# Reshaping a nanobody against a bacterial CENP-V/GFA domain-containing protein

The target, a bacterial CENP-V/GFA domain-containing protein: MRPRYSGSCLCGSIRFDVTGPFDGFYLCYCKHCQKDSGSAHAASLFIPPSNIFWHCGQELLTTYRLPGSLHQKSFCQQCGSPVPSLDNQHSFLMVPAGCLDTPILQTPDAKIFVSRQVQWSKGIHHLVEFDELPKGKT

The starting nanobody, numbered sequentially rather than by an antibody scheme: EVQLVESGGGLVQPGGSLRLSCTASGMSSSLDLMGWYRQAPGNQRELAATIFGERVTNYADSVKGRFTISRDKNTVYLQMNSLKPEDTAVYYCHLADVLTDGNTPEYWGQGTQVTVSS

Predicted starting complex, target first:
């Protein structure tokens, strides 16, 4: 009845299921999210903490909290890839969209903190597209 | 600066109801975490209920099904039904700016007393 999503870290050592639907899906452009993701934004999904089930690898889960902030990230200590993060008060679960192996059935609700968006990411809709790597000269 | 003003506490009989409210001054975001924590004498402060944004709610097992957290802009409410003597505590409003890159991520209210006794 509810959608279920499987997820994993890059090396596969951490595996989990998340039960949807997600209560929020945001593309966040704040500076912390840029540093965290190494990109223009972080794609974050939000749900109650009770909606995750960890199959294995929880002992590899590492959480970093930025001092003086509530920004935190959870990742696999072996491969570094992001995994779902439970806040200190266990009040919500943040799921990085990219750690889900199952297609996400919802679209983002909004872009947030676009006032912090880096300039190079503002025109990406106009870039030429390739189905694979760019071809060399014909 | 954010300030939290709680109201709605008081004395109530077992099985009764109370509604707490907390208004955050200076807040305009709907993407923060707000909630209620409680502390009985001799105990640690514990989570009762939280709401992230407007829709992501979480409840302590001890209050699930009896308490309902809701939010209207910068005001959060806790509807407490079927109150029991073990719900007696000081209830603190909490606000956390979990998605900000600012310097002051958390705020606490002064607390409001809820007493459930015959």
């Amino acid at each position: 009845m509810r959608p279920r999503y499987s997820g994993s870290c890059l090396c596969g050592s951490i595996r989990f299921d998340v039960t949807g639907p997600f209560d929020g899906f945001y593309l966040c452009y704040c500076k912390h999210c840029q540093k965290d993701s190494g990109s223009a934004h972080a794609a974050s999904l939000f749900i109650p903490p009770s909606n995750i089930f960890w199959h294995c690898g929880q002992e590899l889960l590492t959480t970093y909290r930025l001092p003086g902030s509530l920004h935190q990230k959870s990742f696999c200590q072996q491969c570094g890839s992001p995994v779902p993060s439970l806040d200190n008060q266990h009040s919500f679960l943040m799921v990085p969209a990219g750690c889900l192996d199952t297609p996400i059935l919802q679209t983002p609700d909004a872009k947030i903190f676009v006032s912090r968006q880096v300039q190079w990411s503002k025109g990406i809709h106009h870039l030429v597209e390739f189905d694979e790597l760019p071809k060399g000269k014909t | 600066e954010v300030q939290l003003v709680e109201s709605g506490g008081g004395l109530v009989q077992p099985g009764g109801s109370l509604r707490l409210s907390c208004t955050a001054s200076g807040m305009s975001s709907s993407l923060d975490l707000m909630g209620w924590y409680r502390q009985a004498p001799g105990n640690q402060r514990e989570l009762a209920a939280t709401i992230f944004g407007e829709r992501v709610t979480n409840y302590a097992d001890s209050v699930k099904g009896r308490f309902t957290i809701s939010r209207d802009k910068n005001t959060v409410y806790l509807q407490m039904n079927s109150l029991k003597p073990e719900d007696t505590a000081v209830y603190y409003c909490h606000l956390a700016d979990v998605l900000t890159d600012g310097n002051t991520p958390e705020y606490w209210g002064q607390g409001t007393q809820v007493t459930v006794s015959s």

All structures and binding outcomes here were computed, not measured.

## 1. L33->R + D97->E

The L33->R + D97->E variant was dropped, with far worse predicted binding than the starting design. The binder's L33, in CDR1, had rested against target S91, while D97, in CDR3, had only grazed target L70. The variant gave no reliable pose. A long, charged arginine may have fitted poorly where leucine sat, but either substitution could have been responsible.

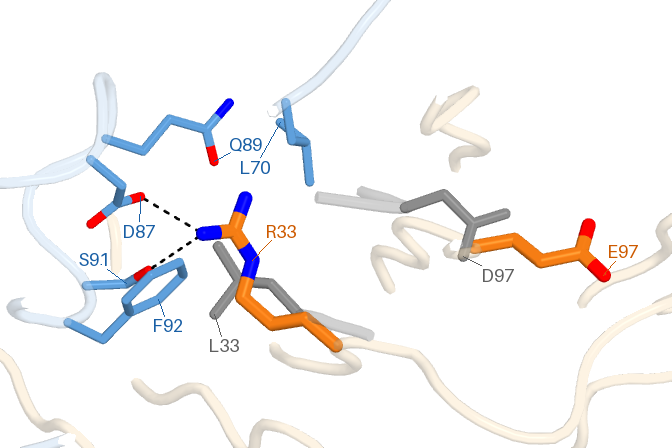
L33->R + D97->E near target L70, S91 and F92, with old side chains gray, new ones orange and target residues blue. These views use one predicted model apiece and draw its polar contacts as dashes; the text goes by what most predictions agree on, which may be fewer bonds.

## 2. T100->R

After T100->R, the binder was predicted to hold on about as tightly as the running best, which stayed unchanged. In CDR3, threonine had lightly touched target H32, S69 and F113; arginine brushed only F113. Binder L99 gained contact with target Y26, but the new charge found no partner.

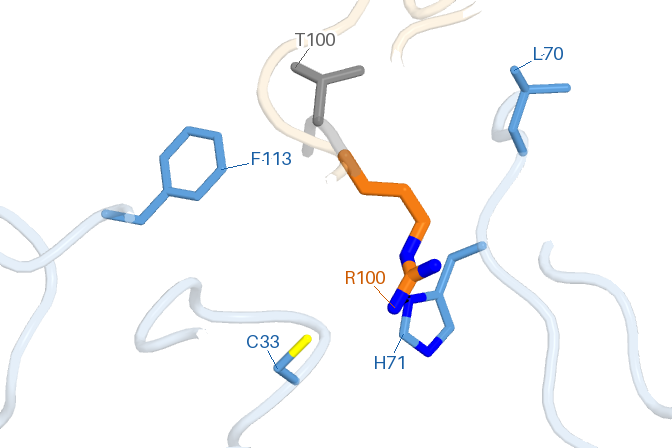
T100->R with target C33, L70, H71 and F113.

## 3. L99->A

The L99->A variant underperformed the running best in predicted binding and was set aside. This CDR3 leucine had packed against F46, on a target strand. With alanine, no dependable pose emerged, plausibly because a methyl group could not cover that aromatic surface.

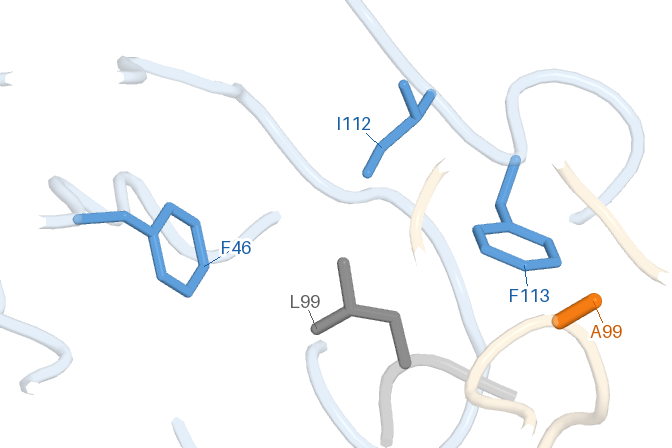
L99->A, laid onto the earlier design's pose, with target F46, I112 and F113.

## 4. N103->T + P105->A

With N103->T + P105->A, the predicted verdict was no change, and neither substitution was kept. In CDR3, T103 skimmed target H32, G68 and S69 where asparagine had made no steady contact, while A105 gave up proline's packing on target L70.

The loop gained backbone hydrogen bonds to target R116, S69 and G68. However, binder V98 and L99 lost their packing on target F92 and F46, and binder D101 lost its salt bridge to R116. Gains and losses apparently cancelled.

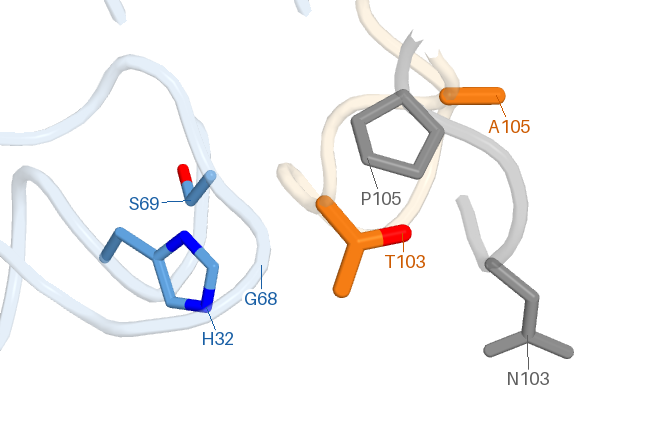
N103->T + P105->A, with the old binder laid onto the new pose, near target H32, G68 and S69.

## 5. R55->H + V98->A

The R55->H + V98->A variant was predicted to bind worse and was discarded. Binder R55, in CDR2, had lain against target D23, and V98, in CDR3, against target F92. The variant could not be placed with confidence. Losing a positive charge beside an acid and trimming a hydrophobic contact could each have hurt.

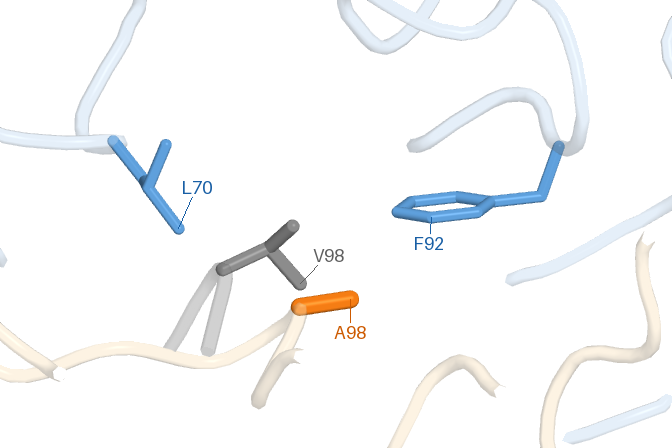
V98->A with target L70 and F92.

## 6. T50->Q

After T50->Q, the modelled binder held on more loosely than the running best, so threonine stayed. This CDR2 residue had hydrogen-bonded to S91, in a target loop, and its replacement left the pose uncertain. Glutamine can also form hydrogen bonds, but its longer reach probably did not suit the spacing.

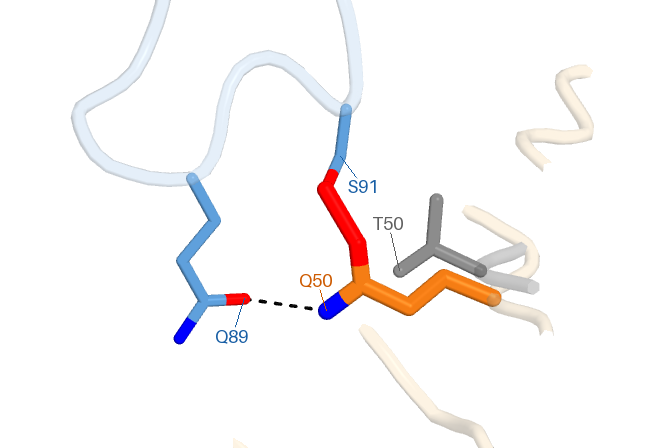
T50->Q with target Q89 and S91.

## 7. L99->F

The L99->F variant outperformed the running best in predicted binding and took its place. Leucine at this CDR3 position had packed on target F46; phenylalanine kept that contact and reached C28, I112 and F113 too. Its broad ring likely filled this hydrophobic patch more completely, consistent with the loss seen for alanine.

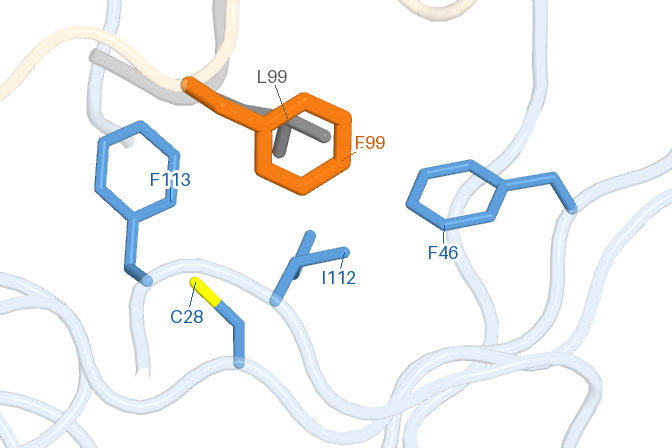
L99->F with target C28, F46, I112 and F113.

## 8. P105->T

For P105->T, the computed verdict was no change, and proline remained. In the running best, which now carried F99, this CDR3 proline had no steady contact with the target. Threonine made none either, so there seemed little to gain or lose.

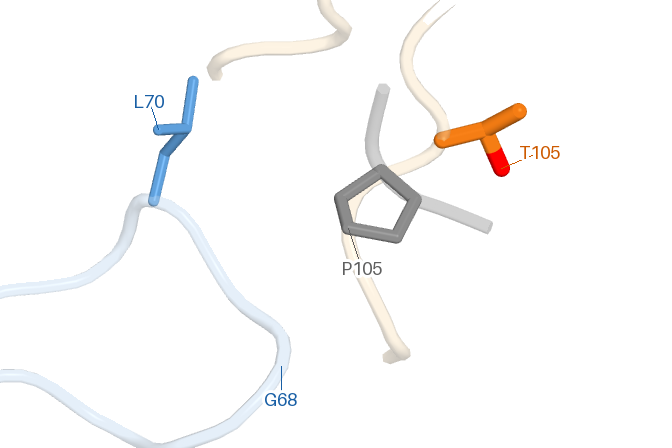
P105->T with target G68 and L70.

## 9. F99->V

The F99->V variant was rejected, with weaker predicted binding. Valine still met target C28, F46 and I112 but fell short of F113. Elsewhere, binder L31 shifted from target I112 to F46, binder V56 lost target D23 and F92, and the backbone of binder G102 gained a hydrogen bond to target H32. Hydrophobic character alone appeared insufficient at position 99; size mattered too.

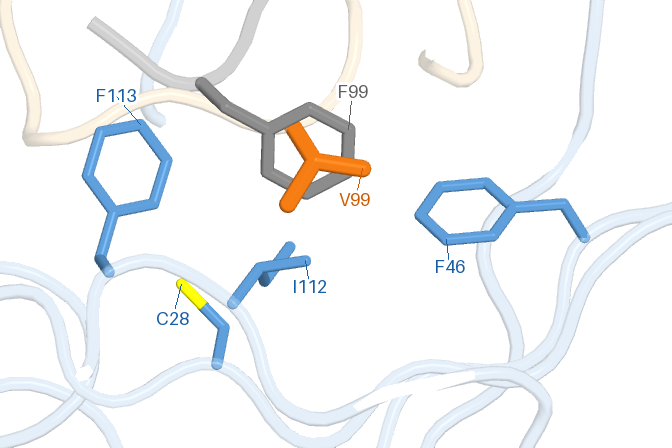
F99->V with target C28, F46, I112 and F113.

## 10. T100->S

After T100->S, the expected grip matched that of the running best, and the substitution was not retained. The CDR3 threonine had just touched target H32, and serine made similarly faint contact with H32 and S69. Together with the arginine result, this suggested that the side chain contributed little.

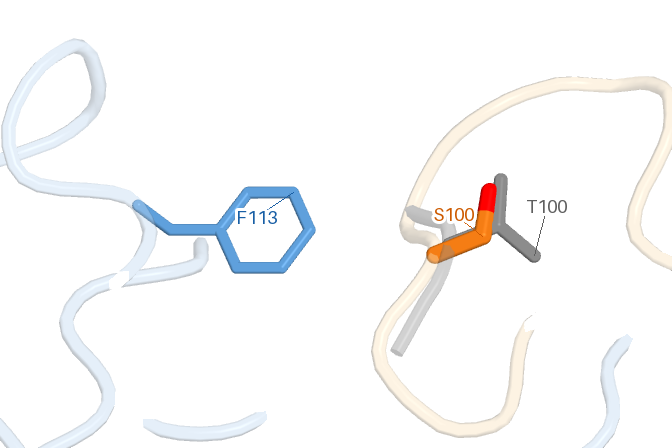
T100->S with target F113.

## 11. L31->D + T50->I

The L31->D + T50->I variant fell far below the running best in predicted binding and was abandoned. Binder L31, in CDR1, had packed on target Y26 and I112, and T50, in CDR2, had hydrogen-bonded to target S91. No trustworthy pose remained. Aspartate brought charge to a hydrophobic contact and isoleucine removed a hydroxyl, so both were plausible culprits.

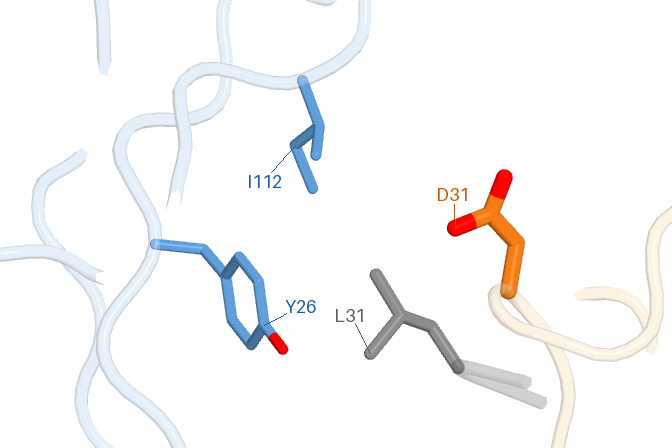
L31->D, laid onto the earlier design's pose, with target Y26 and I112.

## 12. A96->R + D101->L

With A96->R + D101->L, the predicted verdict was severe impairment, and the running best stood. In CDR3, A96 had been in slight contact with target L70, while D101 had packed on target C30 and formed a salt bridge with R116. The variant had no convincing pose. Leucine could not supply that charge pairing, and arginine may have crowded position 96, but their effects were not separated.

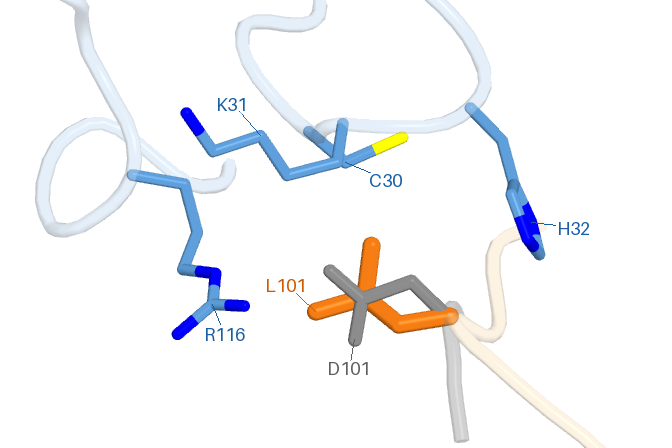
D101->L with target C30, K31, H32 and R116.

## 13. N58->L

The N58->L variant was dropped, as its predicted binding was far worse. This CDR2 asparagine had packed on target S91 and hydrogen-bonded to the backbone of target H90. Leucine, similar in size but nonpolar, yielded no reliable pose. The amide's hydrogen bonding was therefore probably what this site needed.

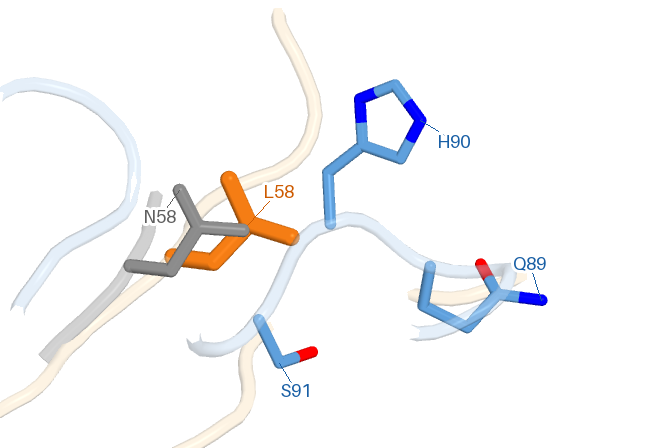
N58->L with target Q89, H90 and S91.

## 14. F52->M

After F52->M, the binder was predicted to hold on more loosely, so phenylalanine was retained. Both CDR2 side chains packed on target F46 and F92. The variant even added contacts, from binder Y37 to target Q89, R55 to the target's D23 backbone, and N58 to target P49. The contacts alone did not explain the loss; perhaps a rigid ring fitted the two aromatics better than a flexible chain.

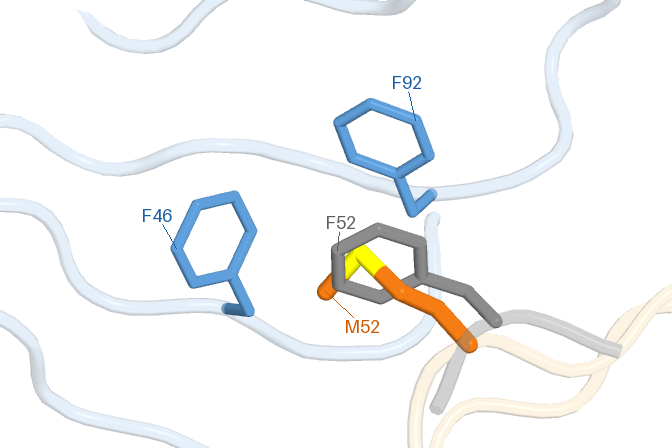
F52->M with target F46 and F92.

## 15. V98->W

The V98->W variant paralleled the running best in modelled binding and was not carried forward. In CDR3, tryptophan preserved valine's contact with target F92 and extended to L70 and Q72, while binder R55 gained a hydrogen bond to the target's D23 backbone. There seemed to be room for a large ring, but the extra contacts brought no clear benefit.

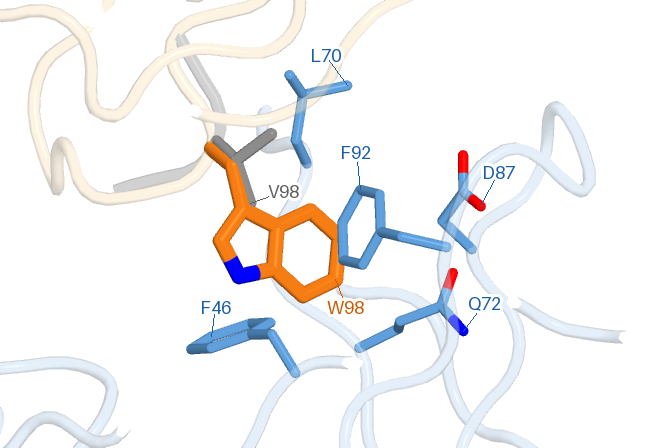
V98->W with target F46, L70, Q72, D87 and F92.

## 16. L33->I + F99->K

For L33->I + F99->K, the computed verdict was impairment, and both were discarded. In CDR1, position 33 switched its packing from target S91 to F92. In CDR3, K99 kept target C28 and I112, added C33 and hydrogen-bonded to S44, but lost F46 and F113. Giving up aromatic packing was a plausible cost, although I33 may have contributed.

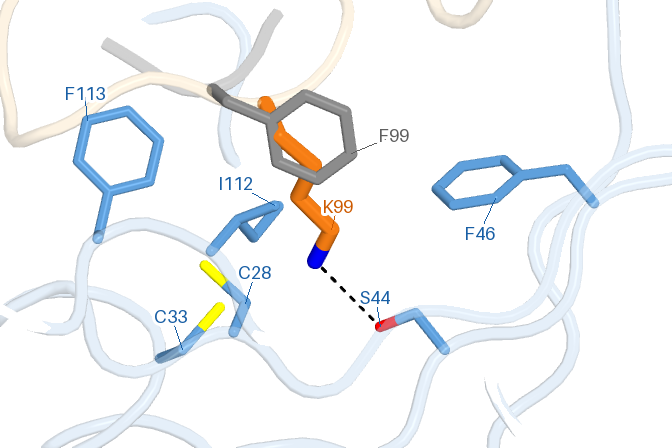
F99->K with target C28, C33, S44, F46, I112 and F113.

## 17. V56->I + N103->P

The V56->I + N103->P variant was predicted to bind better and became the running best. In CDR2, isoleucine kept valine's contacts with target D23, I47, P48 and F92 and added F46. In CDR3, proline grazed target G68, where asparagine had lacked a steady contact. Fuller hydrophobic packing, a stiffer loop or both could have accounted for the gain.

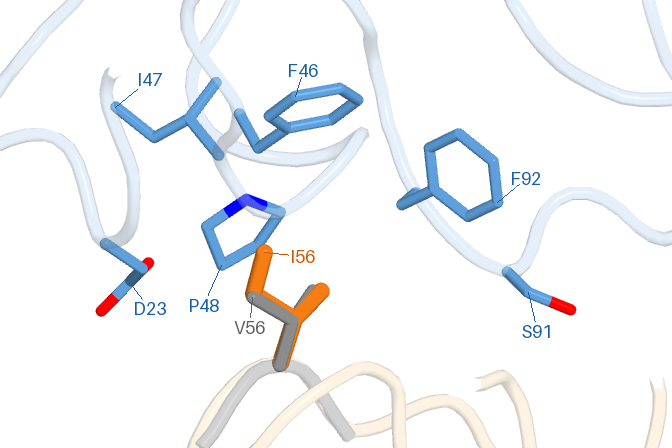
V56->I with target D23, F46, I47, P48, S91 and F92.

## 18. A96->G

After A96->G, the binder was predicted to hold on more tightly, and this became the running best. Like alanine, the CDR3 glycine hardly touched target L70, so the changes lay elsewhere. Binder L33 gained packing on target F92, P105 on S69, and E106 on L70. Backbone hydrogen bonds were lost from binder T100 and D101 to target H32, and from T104 to G68. Glycine's flexibility may have let the loop settle more favorably.

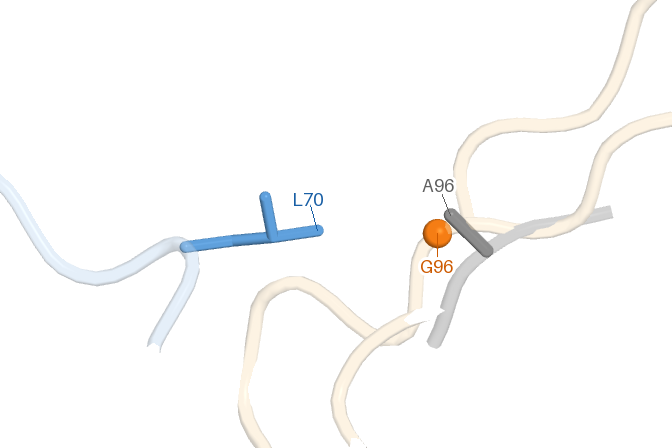
A96->G with target L70.

## The final design

The best design overall carried V56->I + A96->G + L99->F + N103->P. Its modelled interface was confident, and its predicted binding was far better than that of the starting nanobody.

Final sequence: EVQLVESGGGLVQPGGSLRLSCTASGMSSSLDLMGWYRQAPGNQRELAATIFGERITNYADSVKGRFTISRDKNTVYLQMNSLKPEDTAVYYCHLGDVFTDGPTPEYWGQGTQVTVSS

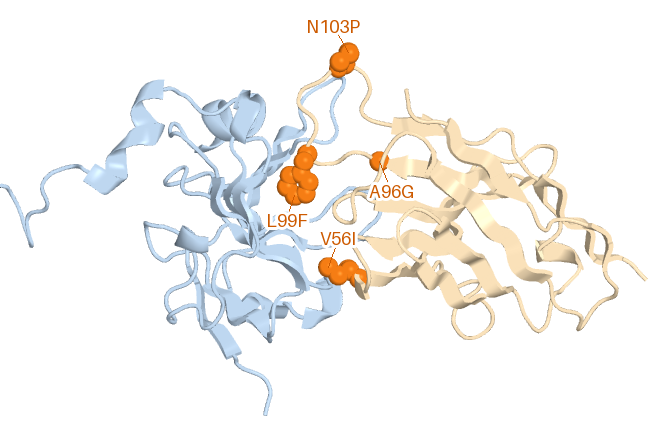
The final complex, with the target pale blue, the binder pale orange and side chains that differ from the start as orange spheres.

## What this target wants from a binder

The predictions favored hydrophobic packing around target F46. Phenylalanine did best at binder position 99, covering target C28, F46, I112 and F113, and beat methionine at 52, against F46 and F92. Binder L31, L33, I56 and V98 extended this nonpolar surface, although their individual importance was not isolated.

The predictions also favored short polar side chains facing the target's Q89 to S91 loop, where binder T50 hydrogen-bonded to S91 and N58 to the backbone, at Q89 in the final model. Binder R55 and D101 formed salt bridges with target D23 and R116. Both looked worth preserving, though each was only replaced alongside another substitution.

Within CDR3, glycine was preferred at 96, and proline at 103 helped or was tolerated alongside I56. Positions 100 and 105 accepted the replacements tried, and 98 accepted tryptophan without benefit. The predictions argued against shrinking residue 99, lengthening residue 50 to glutamine or making 58 nonpolar, and, less certainly, against placing charges at 31, 33, 96 or 99.